Residue replacements in a minibinder against a universal stress protein

The starting design was an 86-residue minibinder with no reliably modelled position on its target, a universal stress protein from Anthocerotibacteraceae.

Target sequence: MFRKLLVPMDFSAAALEACRIATELAQSGGATLWLLKIIEPSQETLNLEPMMALGAQQMFHDLDEQLLDANHTRLDALAQTLRDQGIPVETTVARGHPQDLVCRLAEDQGVDLIVMGSRGLGAFKQLFLGSVSNYVLQHASCPVLITRAPGSEPLN

Starting binder sequence: MITLKEALLEFLEFIKKLNIKHKYIEIGSDGEINGNLYLKPEEEDKVEEVKKKVKEIKKKIGYKAEVSSYYNEETGLIEIKIKVKK

Predicted complex (target, then binder):
Amino acid sequence: MFRKLLVPMDFSAAALEACRIATELAQSGGATLWLLKIIEPSQETLNLEPMMALGAQQMFHDLDEQLLDANHTRLDALAQTLRDQGIPVETTVARGHPQDLVCRLAEDQGVDLIVMGSRGLGAFKQLFLGSVSNYVLQHASCPVLITRAPGSEPLN
Amino acid sequence: MITLKEALLEFLEFIKKLNIKHKYIEIGSDGEINGNLYLKPEEEDKVEEVKKKVKEIKKKIGYKAEVSSYYNEETGLIEIKIKVKK
Repeated sequence: MFRKLLVPMDFSAAALEACRIATELAQSGGATLWLLKIIEPSQETLNLEPMMALGAQQMFHDLDEQLLDANHTRLDALAQTLRDQGIPVETTVARGHPQDLVCRLAEDQGVDLIVMGSRGLGAFKQLFLGSVSNYVLQHASCPVLITRAPGSEPLN
Repeated sequence: MITLKEALLEFLEFIKKLNIKHKYIEIGSDGEINGNLYLKPEEEDKVEEVKKKVKEIKKKIGYKAEVSSYYNEETGLIEIKIKVKK
């Protein structure tokens, strides 16, 4: 019996389909969904450090807080829709590298199944698996269910 | 006769109990399911158990289901491929 399903959420069509399928599985088995939005460090943040020393620090901090708040709001709205269907849902917005965070958090929190799209953000039309999905498949300590958006070709 | 969703859940529970590392199942929303399981060579003894379980579930669903396996020299892993069509 699955008790806790992790769904990495970047709000792409693939991630939303993963969430839909995870919802169906949770309804059948009585599991909790855990929606995880990861905010990656940007290269622009590292390039701004000299300007932060010149007094731009407050503007960067305010923009960063707005990004976190927007992601929390968006994720909570999705979670509430699922809770209205009777599914226990937990949400997390975290900063870090998706490859490491998904695997580490799944292990630490006793996740039974990772449900994720075949591709994340960005349009790599010629790739069947995104780099995050491929890394998670190789390193996760639990099963990984990969979902595809309608009309996508099978991986093999 | 069970639904495809119930069959998927039964299969995922089986895979969890078998403690196979490197595993995923791909689902298309168009009514086709493609599953790939990746097993290390030391897990080769589990290949026949997986194939047997797929055949068991096939009898419970009204869908065509095929299962095959091969060793992928590029990855060093055994792949079990499962295809389910309406």

However plausible they look, the structures and binding effects here were all computed, not measured. Each step altered the incumbent, the best design up to that point, and was compared with it. All replacements were in the binder.

Step 1. K5E+I27V changed the first helix and first strand, where neither original residue had contacts that could be trusted. The variant ranked lower and was dropped. It still had no settled position on the target, so contacts could not explain the decline.

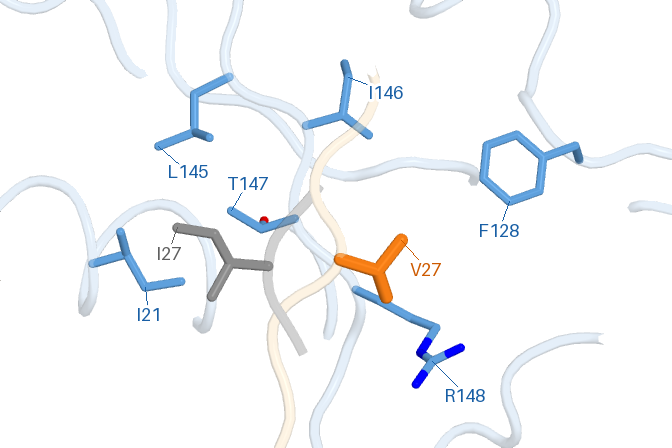
I27V near target I21, L145 and T147, with the old side chain gray, the new one orange and target residues blue. Only one of the repeated predictions is pictured each time, with dashes for its possible hydrogen bonds; only those that persist from model to model count as bonds in the text.

Step 2. K5I+I25V changed the same helix and strand, again at residues without established contacts. Predicted binding was far stronger, and this became the incumbent. I5 lay against target E24 and L25, while V25 touched target L145 and formed backbone hydrogen bonds with V144 and I146. A hydrophobic helix contact and strand pairing probably anchored the binder together, though neither replacement was tested alone.

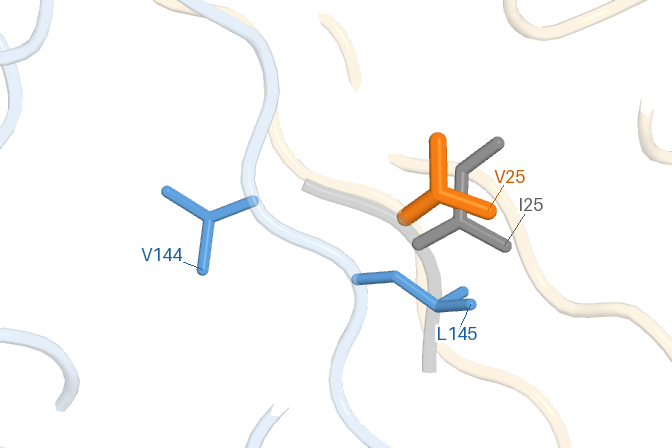
I25V beside target V144 and L145.

Step 3. L12F+E13M replaced two helix residues: L12 rested on target F2 and L113, and E13 on M1 and F2. Computed binding went down, and the incumbent stayed. Both new residues kept those partners, and F12 also reached target P143 and L145. However, binder L8 lost target L25 and binder I27 lost target T147, suggesting that added bulk disturbed packing elsewhere.

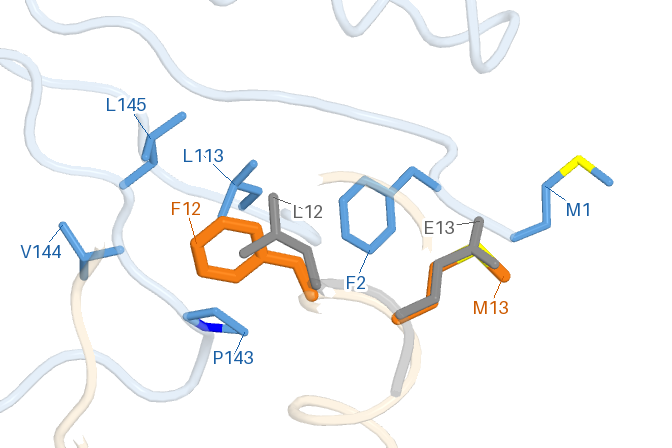
L12F+E13M with target M1, F2, L113, P143 and L145.

Step 4. E13S+Y24S shortened E13, which touched target M1 and F2, and strand residue Y24, which touched I146 and L155. The predicted effect was negative, so neither was kept. S13 only grazed its partners, and S24 met target L137 instead. Both serines probably buried too little surface.

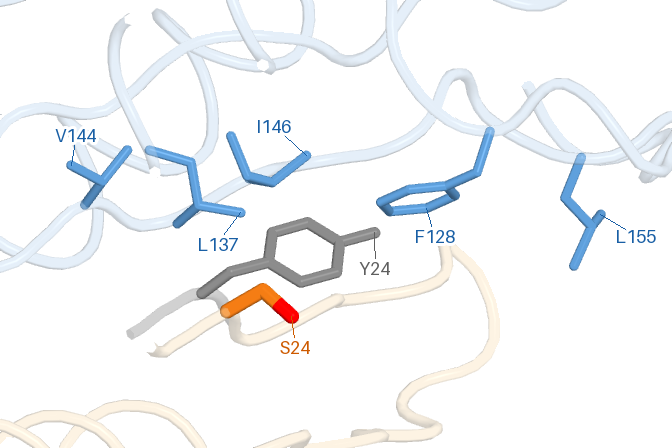
Y24S among target L137, V144, I146 and L155.

Step 5. E13D+V25Y altered E13, beside target M1 and F2, and V25, which paired with the target strand and touched L145. This pair ranked lower and was discarded. D13 hydrogen-bonded to the backbone of target M1. Y25 retained the strand pairing but lost L145, and binder Y24 lost target I146. The ring may have fitted poorly where valine had sat, although D13 could also have contributed.

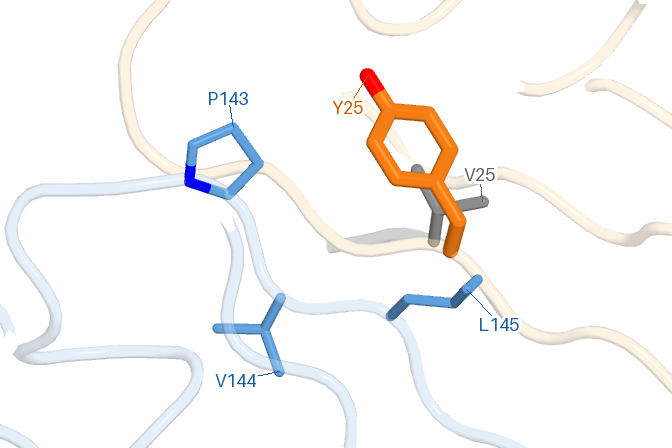
V25Y alongside target P143, V144 and L145.

Step 6. E26D shortened a strand residue that lay against target I146, R148 and L155, with a salt bridge to R148 and a hydrogen bond to the L155 backbone. Predicted binding was weaker, and E26 stayed. D26 kept both polar interactions but no longer packed against I146 or L155. Binder I27 also lost target T147 and its backbone bond to R148, so the shorter acid may have held its partners at the expense of strand pairing.

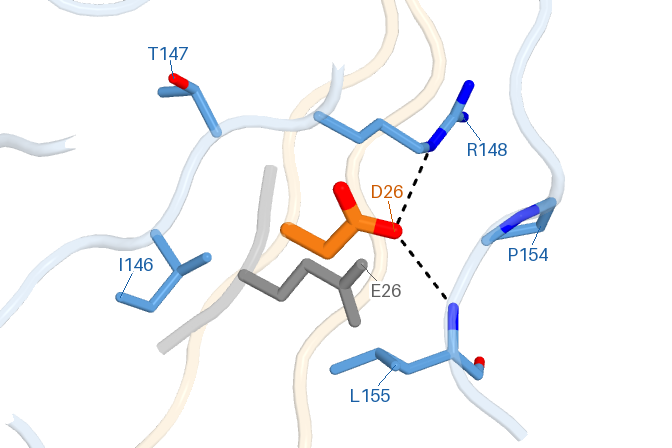
E26D with target I146, R148 and L155.

Step 7. E26S removed the charge that paired with target R148. Computed binding was essentially unchanged, and the incumbent was retained. S26 touched target I146 and R148 and hydrogen-bonded to R148, while binder E32 gained a backbone hydrogen bond to that arginine. The salt bridge therefore appeared replaceable.

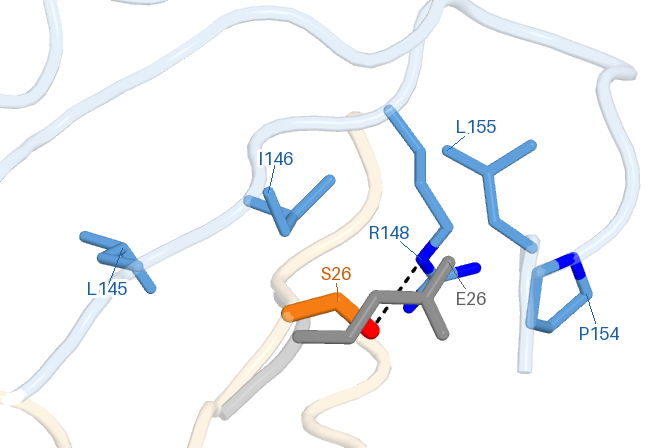
E26S near target I146, R148 and L155.

Step 8. E26W put a large aromatic in place of the glutamate lying against target I146, R148 and L155. It ranked lower and was set aside. The binder shifted, with W26 meeting target L121 and L127. Binder L12 lost target L113, and binder I27 lost T147 and its backbone bond to R148. As with aspartate, disturbed strand pairing was a likely cost.

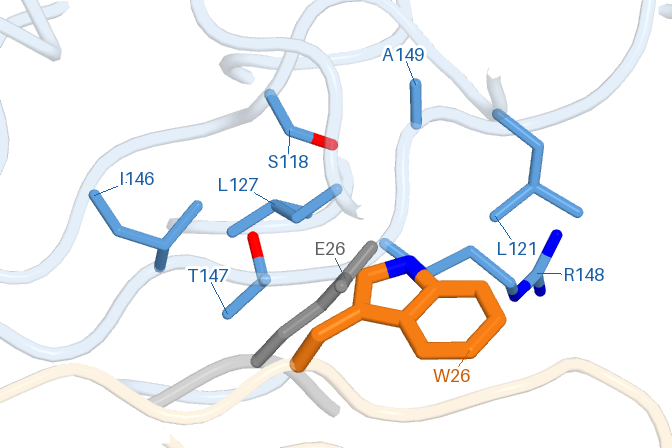
E26W amid target L121, L127, I146 and R148.

Step 9. H22K+K23L changed loop residue H22, which brushed target L137, and strand residue K23, which rested on P143. The predicted effect was about neutral, and neither was adopted. K22 met target L137 and Q138, and L23 met V144 and L145. The binder moved, however, separating its I27 from target T147 and its S29 from P150. Gains and losses may have cancelled.

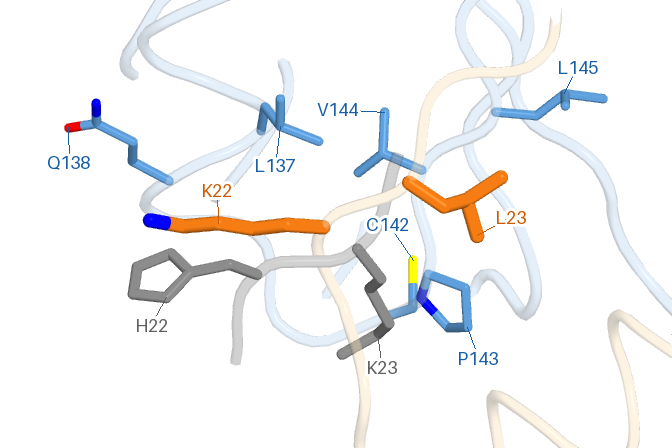
H22K+K23L with target L137, Q138, P143, V144 and L145.

Step 10. L12V trimmed the helix leucine that sat against target F2 and L113. Computed binding went down sharply, and L12 was retained. The variant could no longer be placed reliably on the target, suggesting that leucine's reach into this hydrophobic patch mattered. Valine's lower helix propensity may have added to the cost.

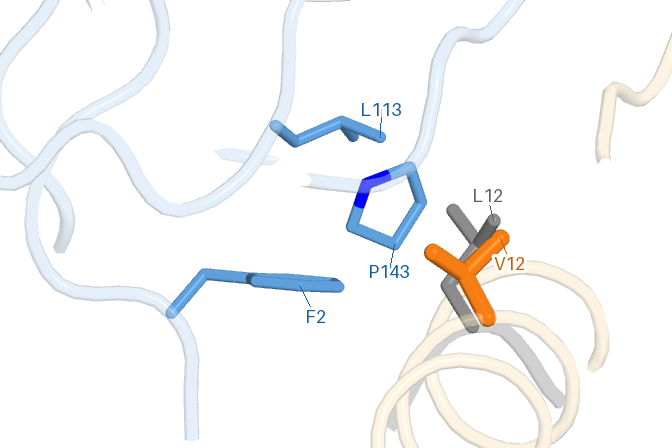
L12V facing target F2, L113 and P143.

Step 11. I27L reshaped a strand residue that touched target L145 and T147 and made backbone hydrogen bonds with I146 and R148. The design ranked far higher and became the incumbent. L27 kept both bonds, but its side chain now met I21 on a target helix. Binder L12 gained target L145, while binder Y24 lost I146. Moving the branch point away from the backbone apparently improved the hydrophobic fit.

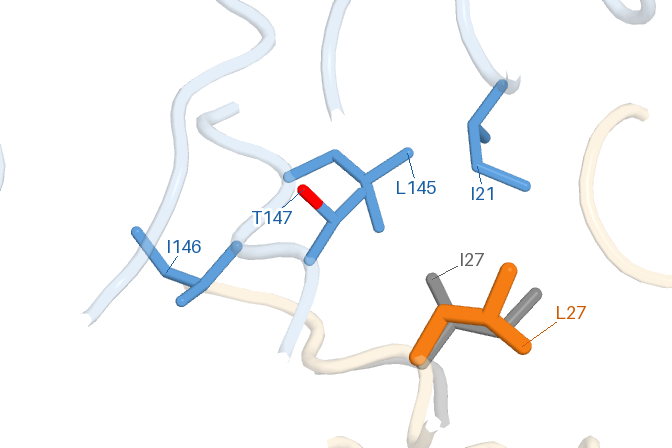
I27L among target I21, L145, I146 and T147.

Step 12. E6L+K81L replaced helix residue E6, which grazed target S28, and fourth-strand residue K81, which had no persistent target contact. The predicted effect was strongly negative, and both were dropped. L6 still only grazed S28, and L81 found no steady partner. The contacts did not explain the loss; exchanging charges for leucines may have affected the binder's own fold.

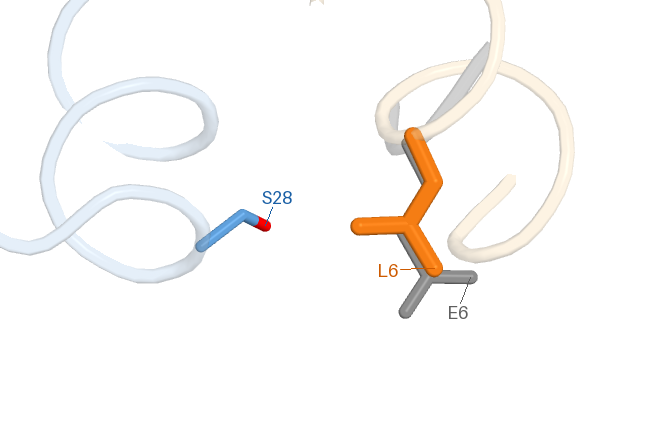
E6L near target S28.

Step 13. E26M+K83R changed E26, then touching target I146, R148, P154 and L155, and K83, a fourth-strand residue without a regular target partner. Predicted binding was much weaker, so the incumbent stood. M26 kept I146, R148 and L155 but lost P154 and the glutamate's hydrogen bond to the L155 backbone. R83 skimmed target N156. Lost polarity at position 26 was a possible cause, though not separable from K83R.

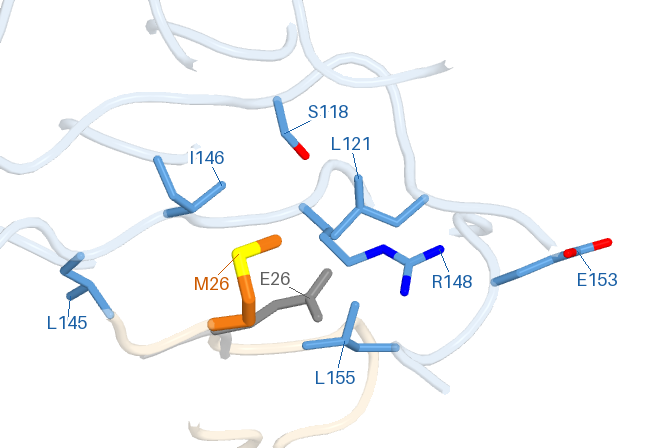
E26M beside target I146, R148 and L155.

Step 14. K16E+L27I reversed the charge of helix residue K16, which touched target F2 and P143 and formed a salt bridge with D112, and restored isoleucine where L27 met target I21. The pair ranked far lower and was rejected. E16 kept only P143. I27 touched target I21 and T147 with its backbone bonds intact, but binder L8 lost target L25 and binder L12 lost L145. Repulsion from D112 and poorer helix packing probably outweighed new contacts from binder Y24 to target I146 and binder D30 to R148.

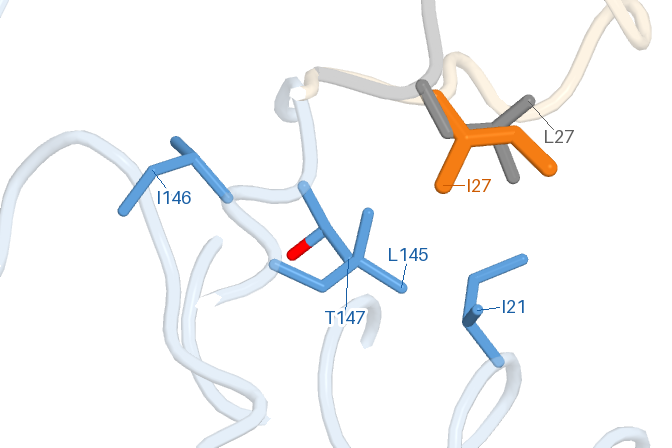
L27I with target I21, L145 and T147.

Step 15. L12V+S29L changed L12, seated on target F2, L113 and L145, and loop residue S29, lightly touching target R148 through G151. Computed binding went down steeply, and neither was carried forward. L29 reached target E17, I21, R148 and P150, but V12 held only F2. Binder L8 also lost target L25, and binder E13 lost M1. Given step 10, valine was the likelier cause.

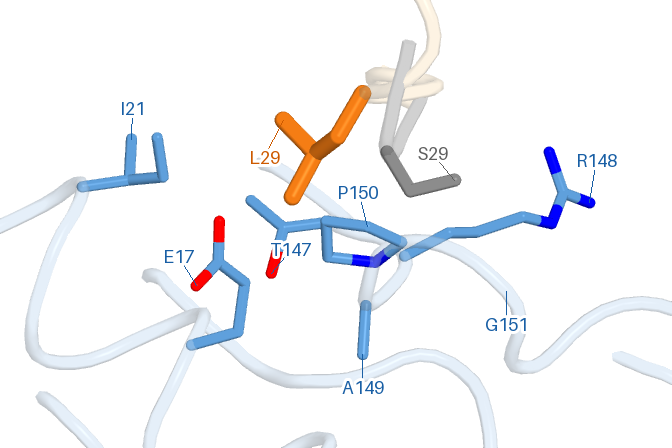
S29L near target E17, I21, R148 and P150.

Step 16. H22R replaced the loop histidine, which by then rested on target Q138. Predicted binding was stronger, making this the incumbent. R22 only brushed Q138, while binder L12 gained target L25 and binder K23 lost P143. The arginine's own contacts did not explain the gain, which may have come from a subtle resettling of the helix.

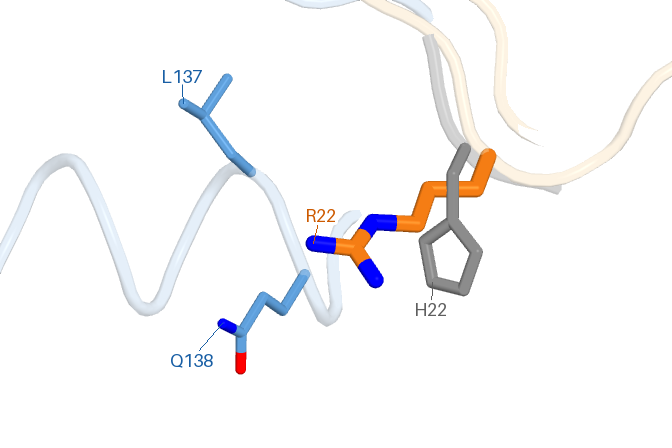
H22R beside target L137 and Q138.

The best design overall carried K5I+H22R+I25V+I27L. It ranked far higher than the start and had a confidently predicted interface.

Final binder sequence: MITLIEALLEFLEFIKKLNIKRKYVELGSDGEINGNLYLKPEEEDKVEEVKKKVKEIKKKIGYKAEVSSYYNEETGLIEIKIKVKK

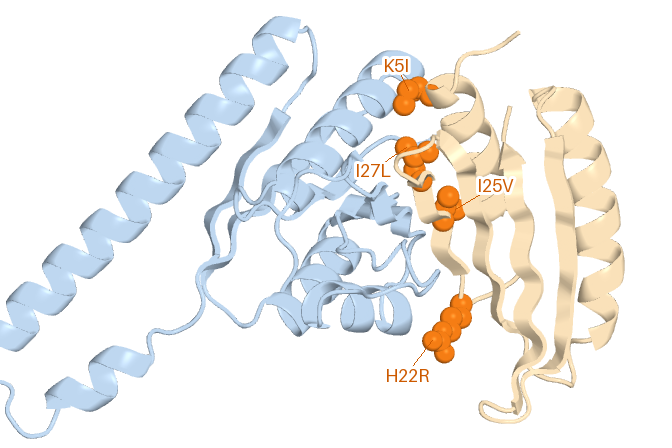
The whole final complex, with the target pale blue, the binder pale orange and side chains that differ from the start as orange spheres.

The predictions favored a binder that paired a strand with target V144 through R148 and covered the adjacent hydrophobic surface with a helix. On the binder strand, that meant a compact valine at 25 against target L145 and leucine rather than isoleucine at 27 against I21. Binder Y24 supplied a broad ring across target L137, V144 and I146. Position 26 suited glutamate or serine, polar residues able to engage target R148 while staying against I146. In the preceding loop, arginine was preferred to histidine at 22.

On the binder helix, the favored design set aliphatic I5, L8, L9 and L12 against a target patch formed by F2, L25, L113 and L145, with L12 especially sensitive to shortening. At the rim, binder E13 bonded to the backbone of target M1, and positively charged K16 complemented target D112.

The predictions disfavored valine at 12 and aspartate or tryptophan at 26. With less certainty, because the replacements came in pairs, they also argued against aromatics at 12 or 25, serines at 13 and 24, methionine at 26, an acid at 16, and leucines at peripheral positions 6 and 81. Extra contacts generally did not help when they came with looser helix packing or broken strand pairing.